The binder, a nanobody (VHH), covered a helical surface of a Nesprin-2-like protein from Percomorphaceae, where leucines and a tryptophan lay among arginines and aspartates. Every structure and every effect on binding described here was computed by a predictive model, and none was measured.

Target sequence: MLGVEDAVRDSELLLDSLSSAPSCNWRLDVDVQGRLERRWSLWHEFMKEHAHLEAWLRLAEEAVSPLYSAHVPYADAKEALKKFERLRREAGARLVQLDGLTQRNRTLAQMFQGVMRARLLTVTRESGRRWDDVNVRLEAVTGRLQMVLSPHDCSSMFMSVFNHLQLQWGSLLYGTFILGVT

Starting binder sequence: QVQLVESGGGLVQAGGSLRLSCAVSGRYFSRYDVGWFRQAPGKEREFVAGIEGSDGSTYVADSAKGRFTISRDNAKNSVYLQMDSLKPEDTALYYCAATWVFLFSDDVKSDEFSYWGQGTQVTVSS

A model of the two together, with the target as the first chain:
């Protein structure tokens, strides 16, 4: 954390607190110091929880990367599906965490101004976008594996061979073609 | 896949009304903050109205206050912009946009939103 930015931020917090306070200065100074310490404590707890979420996101993004997920042989498809379904359950738990962080962000961001407010909003938006991307990839991979493993359709053997080739080669072509809107 | 599709644009006379719709695909529609932006030819995108995912609180930009209303229907995964008392200066390409968290204010910038629709044209004849 940069010392100059800290000093500017502390001054903005203090000025914001004083602008809403009555004229009893020494009692207001004690209240302002307490509120400043509380704002910092909430900020640190928020960023700590975000760091835990971001650590999970890095592992999840690696697990769903095209390099790791595109080359699942048919013989391993059942075990691969189990792994990705477990990861989907983990993603569900992280969504609950992200929902809580989003709610706290709205309250916490209103306590700050300028660069610190922007920083709070940015970290949650980026974590949210990353979670969205992981979830989309998980749904795509599990959907493909479920189709490959489905025994119920007379044409399923042909579709299983087609989907298997798509899992090995089509992720680059499908990714580019399907995501071309982005 | 988070996708947004706008509809409801068209040609209307000054003083008239239009209702724009934004269909948001995806299981988690209700978690996003959703905003409407517009862009007239040769101008930058301008925030029009927004609705918070958390509690449905709304904000309408000063240029549209009193004339435009934003609402949400979670059953249809849709956000609506009701535009009344339309003026020729409301002519623009209207975009729906979504993001995980935002604090709506007068200085809303488009780069704070993660997901965008393709837009629907609104033309108000004088």
């Amino acid at each position: 954390m940069l010392g100059v930015e800290d000093a500017v931020r502390d001054s903005e917090l203090l000025l914001d607190s004083l602008s809403s306070a009555p004229s009893c200065n020494w009692r207001l100074d004690v209240d302002v110091q307490g509120r400043l310490e509380r704002r910092w404590s909430l900020w640190h707890e928020f960023m700590k929880e975000h760091a835990h979420l971001e650590a999970w996101l890095r592992l999840a993004e690696e697990a769903v990367s095209p390099l790791y997920s595109a080359h699942v042989p048919y013989a391993d498809a059942k075990e691969a599906l189990k792994k990705f379904e477990r990861l989907r359950r983990e993603a569900g738990a992280r969504l609950v965490q992200l929902d809580g962080l989003t709610q706290r962000n709205r309250t916490l961001a209103q306590m700050f101004q300028g660069v610190m407010r922007a920083r709070l909003l940015t970290v949650t938006r980026e974590s949210g976008r990353r979670w969205d991307d992981v979830n989309v990839r998980l749904e795509a991979v599990t959907g493909r594996l479920q189709m490959v493993l489905s025994p119920h359709d007379c044409s399923s053997m042909f579709m299983s061979v087609f989907n298997h080739l798509q899992l090995q080669w089509g992720s680059l072509l499908y990714g580019t073609f399907i995501l071309g809107v982005t | 896949q988070v996708q947004l599709v706008e509809s409801g644009g068209g040609l209307v006379q000054a003083g008239g009304s239009l209702r724009l719709s934004c269909a948001v695909s995806g299981r988690y529609f209700s978690r996003y903050d959703v905003g409407w932006f517009r862009q007239a030819p040769g101008k930058e995108r301008e925030f029009v109205a927004g609705i918070e995912g958390s509690d449905g609180s709304t904000y309408v930009a000063d240029s549209a206050k009193g004339r435009f209303t934003i609402s949400r229907d979670n059953a249809k995964n849709s956000v609506y912009l009701q535009m009344d008392s339309l003026k020729p200066e409301d002519t623009a390409l209207y975009y729906c946009a979504a993001t995980w968290v935002f604090l709506f204010s007068d200085d809303v910038k488009s780069d704070e939103f993660s997901y965008w629709g393709q837009g629907t044209q609104v033309t108000v004849s004088s």

Numbering ran sequentially along each chain and did not follow an antibody scheme. Initially, the binder's CDR1 lay near target L95, D99 and W131, while CDR3 stretched from target D132 past R125 to L121. Each step mutated the best binder so far, called the reference.

## Step 1: G53T/E112D

Seemingly, the G53T/E112D variant had a higher predicted affinity than the starting binder. In CDR2, T53 grazed target R106, whereas glycine had made no steady contact. In CDR3, the shorter D112 kept the salt bridge to target R125 and added a backbone hydrogen bond to it. Binder D106 also paired with target R117. Neither mutation could be credited alone, and both entered the reference.

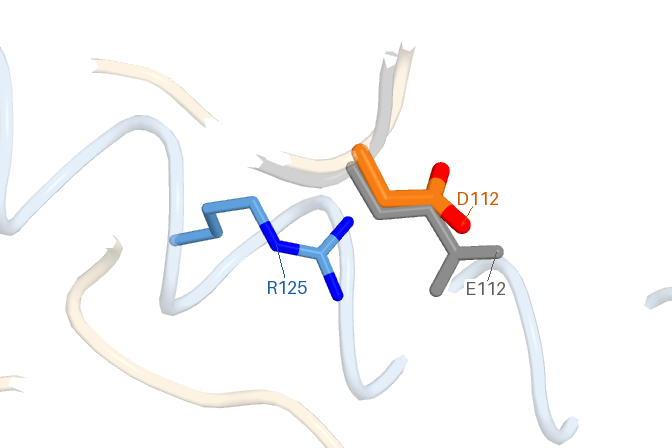
E112D beside target R125, with the old side chain in gray, the new one in orange and target residues in blue. Only one of the repeated predictions is pictured each time, with dashes for its possible hydrogen bonds; the description keeps to bonds found in a majority of the models.

## Step 2: Y28Q

When Y28Q was put into the binder, predicted affinity rose. The CDR1 tyrosine had rested against target L95 and W131, and the smaller glutamine retained only W131. This loss of contact did not explain the gain, although it suggested that an aromatic ring was unnecessary here. Q28 was carried forward.

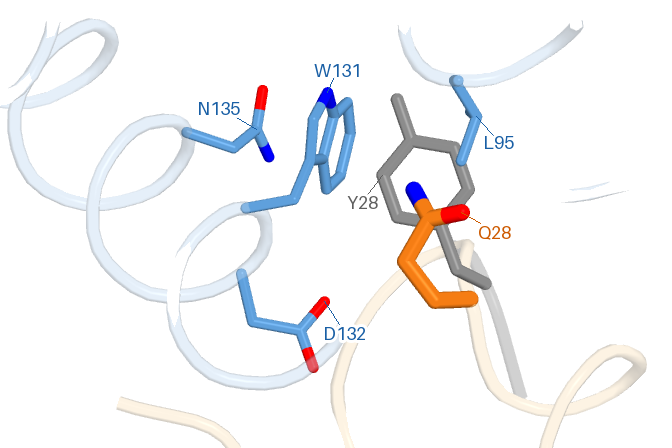
Y28Q with target L95, W131, D132 and N135.

## Step 3: R31M

Computationally, the binder carrying R31M bound comparably to the reference. Methionine preserved the CDR1 packing against target L95 and D99 but gave up the salt bridge to D99. Binder R27 gained contacts with target L95, W131 and N135, which may have compensated. The mutation was not retained at this step.

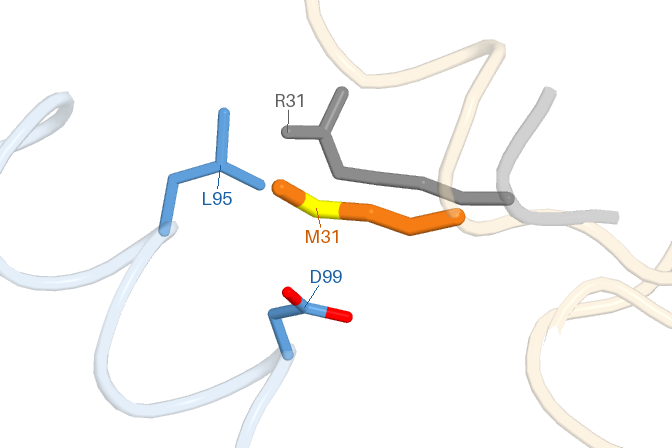
R31M with target L95 and D99.

## Step 4: R31P/L103R/D112W

Predicted affinity after R31P/L103R/D112W stood far below that of the reference. Proline and tryptophan removed the salt bridges to target D99 and R125, respectively. In CDR3, R103 left target L121 for Q110 and brought a positive charge close to target R117. Repulsion and lost charge pairing plausibly combined, and the variant was discarded.

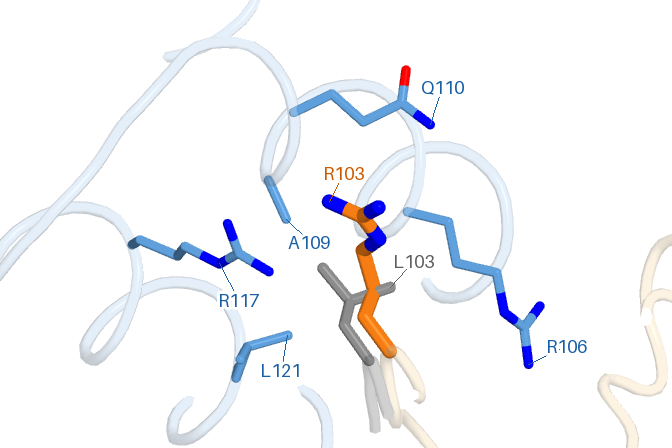
L103R with target R106, A109, Q110, R117 and L121.

## Step 5: T53G

With T53G, the modelled hold on the target was essentially unchanged. Glycine brushed target R106 as lightly as threonine had, so the threonine side chain appeared to contribute little. Binder S54 lost its contact with target R106, while binder R27 gained others. The reference kept T53.

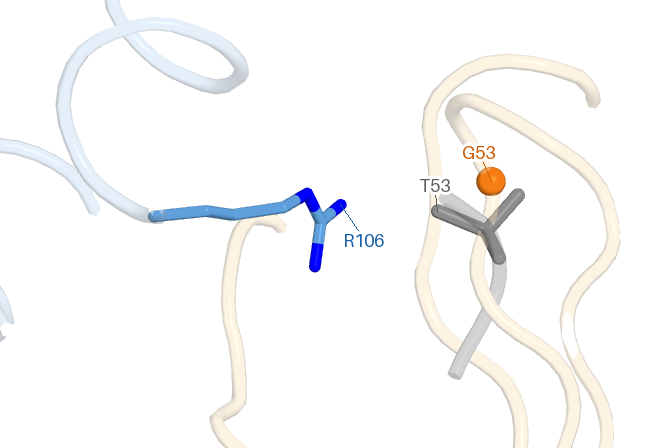
T53G beside target R106.

## Step 6: V101I/F104D/D112E

V101I/F104D/D112E left the predicted stability of the complex about the same. In CDR3, isoleucine added contacts with target N105 and L121 and kept the backbone hydrogen bond to R125. Binder position 104 made no steady contact before or after, and E112 maintained the salt bridge to target R125. These seemingly tolerated changes were not adopted.

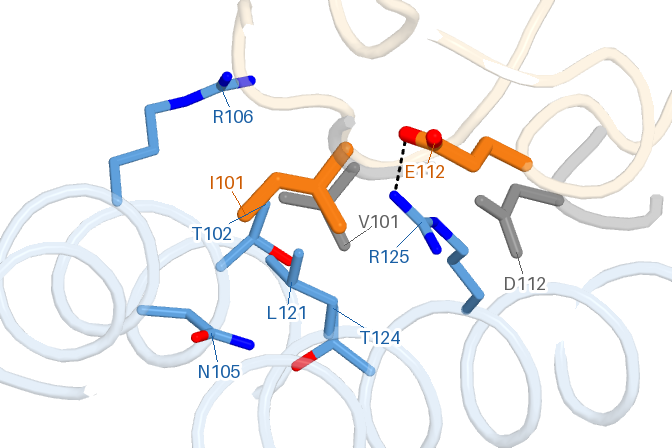
V101I and D112E with target T102, N105, R106, L121, T124 and R125.

## Step 7: L103F/D112E

The L103F/D112E variant's predicted affinity appeared to match that of the reference. Phenylalanine extended the contact from target L121 to A109, Q110 and R117, but E112 lost the salt bridge to target R125. The effects may have cancelled, or both may have been small. The reference stayed in place.

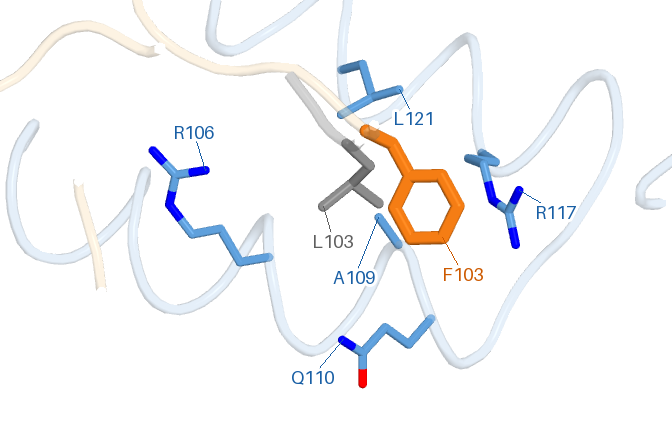
L103F with target R106, A109, Q110, R117 and L121.

## Step 8: R31M/T53G/D112E

Introducing R31M/T53G/D112E raised predicted affinity. M31 lay against target L95 and D99 without the former salt bridge, G53 still grazed target R106, and E112 stayed paired with target R125. Binder R27 gained packing against target L95 and W131 and a hydrogen bond to the R88 backbone. R27 had gained contacts with R31M or T53G alone, without benefit, so no single change explained the result. This variant, with positions 53 and 112 restored to their starting residues, became the reference.

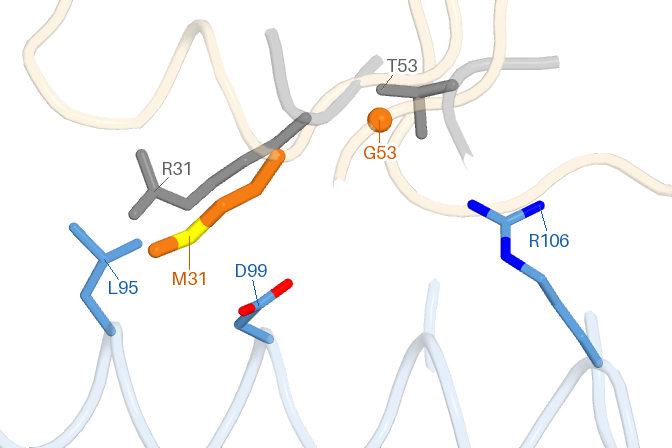
R31M and T53G with target L95, D99 and R106.

## Step 9: F102L

In the model, the F102L binder bound about as well as the reference. Both CDR3 side chains only skimmed target R106 and R125, suggesting a peripheral position. The loss of the salt bridge between binder D106 and target R117 carried no evident cost. F102 was kept.

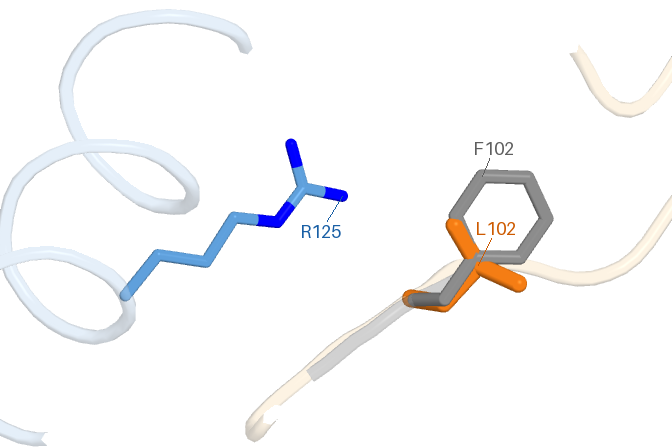
F102L beside target R125.

## Step 10: W100N

Computed affinity after W100N fell far below that of the reference. The CDR3 tryptophan had lain against target L95, L98, G128 and D132, hydrogen bonding to D132 and the G128 backbone. The variant could not be placed reliably, so its contacts were unknown. Asparagine was probably too small and polar to replace the indole ring, and W100 stayed.

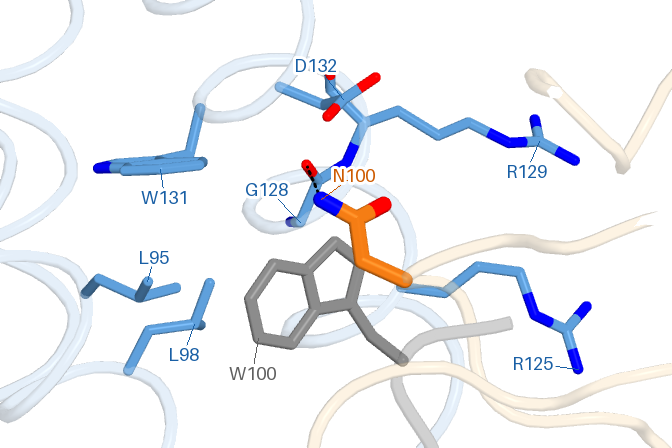
W100N with target L95, L98, G128, W131 and D132.

## Step 11: S54H/L103W/D106G

With S54H/L103W/D106G, the binder's predicted grip scarcely changed. In CDR2, histidine preserved serine's hydrogen bond to target D99. W103 kept target R117 and L121 and exchanged R106 for A109 and Q110, while G106 abolished the salt bridge to target R117. An aromatic residue again seemed acceptable at binder position 103, but the variant was not adopted.

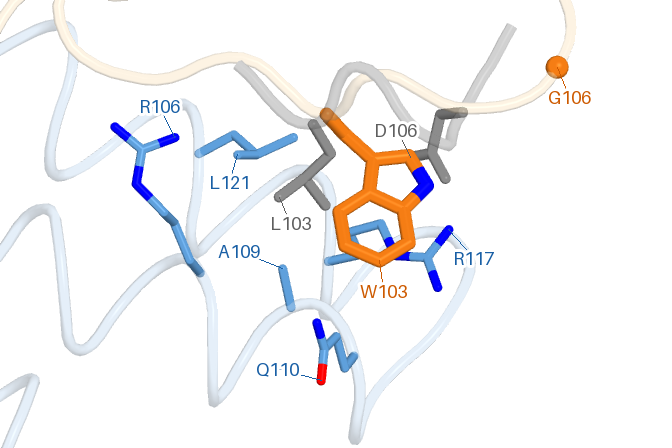
L103W and D106G with target R106, A109, Q110, R117 and L121.

## Step 12: Y32I/S54D/L103V

Y32I/S54D/L103V was predicted to destabilize the complex greatly. In CDR1, isoleucine lost tyrosine's hydrogen bond to target D132. D54 traded contacts with target D99 and Q103 for a salt bridge to R106, and the shorter V103 reached only target L121. The new charge pair apparently could not offset these losses, and the set was rejected.

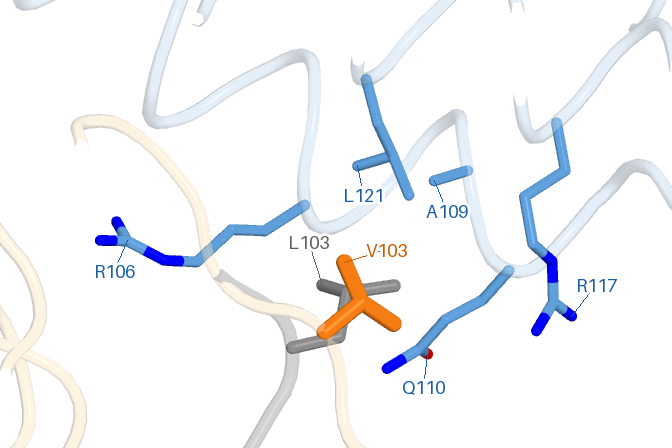
L103V with target R106, A109, Q110, R117 and L121.

## Step 13: G53Q/W100L/F102Y

The G53Q/W100L/F102Y variant showed a much lower predicted affinity than the reference. Q53 made no steady contact, and Y102 leaned on target R125. L100 touched target G128 and W131 but lost L95, L98 and tryptophan's hydrogen bonds. Given step 10, removal of W100 was the likeliest cause. None was carried forward.

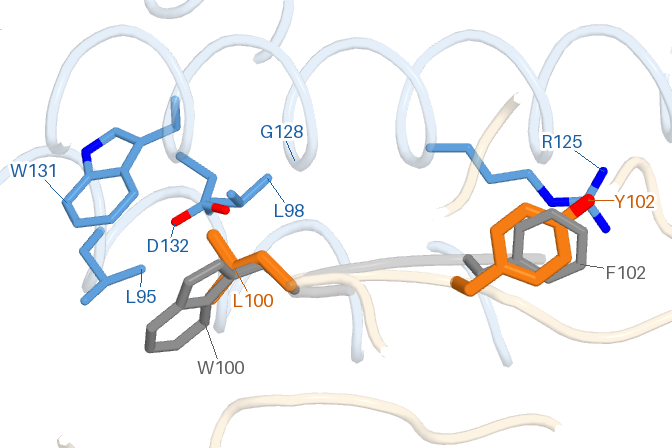
W100L and F102Y with target L95, L98, R125, G128 and D132, the old binder laid onto the new pose.

## Step 14: R27Y/Y32K/L103I

When R27Y/Y32K/L103I was introduced, predicted affinity fell. In CDR1, Y27 lost the arginine's contacts with target R88, L95, W131 and N135. K32 replaced the hydrogen bond to target D132 with a salt bridge, and I103 retained only target L121. The reduced contact at either end of the site may have been responsible, and the reference stood.

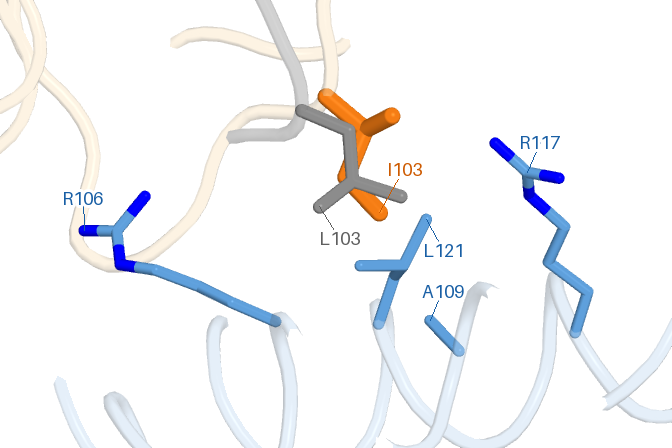
L103I with target R106, A109, R117 and L121.

## Step 15: R27N/Y32Q/E112S

Computationally, the R27N/Y32Q/E112S binder compared unfavorably with the reference. N27 only brushed target L95, W131 and N135, and S112 lost the salt bridge to target R125. Q32 preserved the hydrogen bond to target D132, which pointed to, without proving, a cost from the shortened side chains at 27 and 112. The variant was set aside.

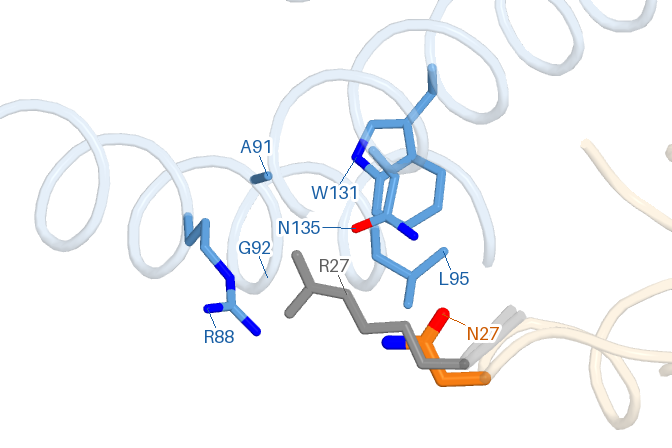
R27N with target R88, L95, W131 and N135.

## Step 16: Y32F/D33R/E112Y

Modelled affinity after Y32F/D33R/E112Y lay below that of the reference. F32 lacked the hydroxyl that had bonded to target D132, and R33 and Y112 gave up salt bridges to target R106 and R125, respectively. Removing acids that faced arginines was plausibly costly, even though binder D55 took over the pairing with R106. The mutations were dropped.

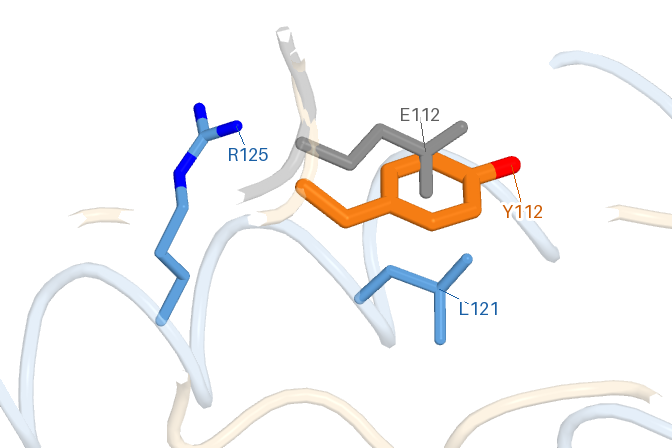
E112Y with target L121 and R125.

## Step 17: Q28I/M31L/V101D

With Q28I/M31L/V101D, the predicted hold loosened sharply. I28 and L31 preserved their predecessors' packing, although the hydrogen bond that Q28 made to target D132 in this reference disappeared. D101 formed hydrogen bonds to target N105 and T124 but lost L121. Burying a carboxylate where valine had sat may have outweighed those bonds, though this was not isolated. The reference was retained.

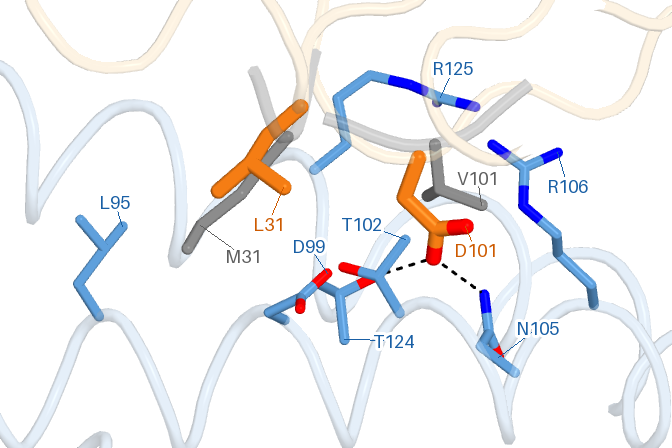
V101D and M31L with target L95, D99, T102, N105, T124 and R125.

## Step 18: E52Y/W100N

E52Y/W100N strongly destabilized the modelled complex. In CDR2, Y52 rested against target R106 as glutamate had. N100 kept only a hydrogen bond to target D132, and the pose shifted. As in step 10, the missing indole was the probable cause, and the variant was rejected.

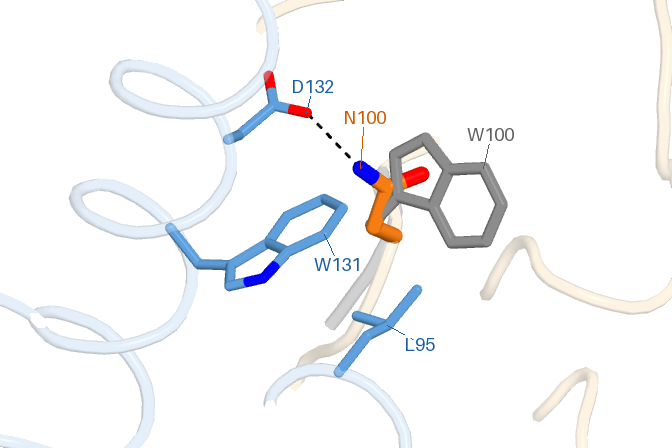
W100N with target L95, W131 and D132, the old binder laid onto the new pose.

## The resulting binder and its target

The best design was the reference from step 8. It differed from the start only by Y28Q/R31M, had a confidently modelled interface, and was predicted to bind far better.

Final binder sequence: QVQLVESGGGLVQAGGSLRLSCAVSGRQFSMYDVGWFRQAPGKEREFVAGIEGSDGSTYVADSAKGRFTISRDNAKNSVYLQMDSLKPEDTALYYCAATWVFLFSDDVKSDEFSYWGQGTQVTVSS

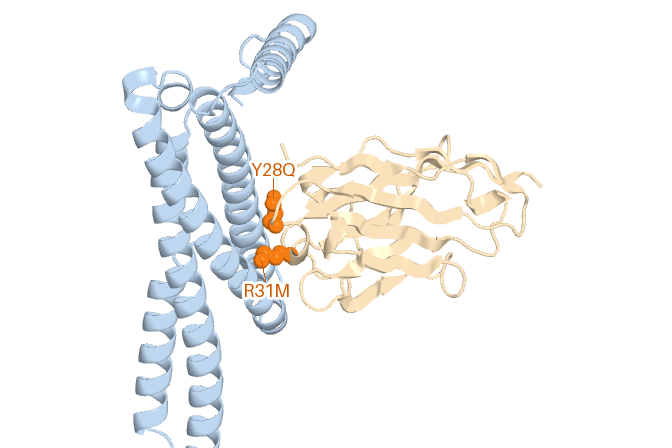
The whole final complex, with the target in pale blue, the binder in pale orange and side chains that differ from the start as orange spheres.

Above all, the predictions favored tryptophan at binder position 100, where it combined packing against target L95 and L98 with hydrogen bonds to G128 and D132. In CDR1 they favored glutamine over tyrosine at 28, while methionine at 31 helped only in combination.

Other preferences rested on combined mutations and were less certain. In the binder, they pointed to a small aliphatic residue at 101, leucine or an aromatic residue at 103, arginine at 27 along target L95 and W131, and tyrosine at 32 facing target D132. Acids at 33 and 112 suited target R106 and R125. Binder positions 53, 102, 104 and 106 appeared more permissive.

The predictions argued against replacing W100 and, more tentatively, against an acid at binder position 101, a positive charge near target R117, or removing the acids that faced the target's R106 and R125.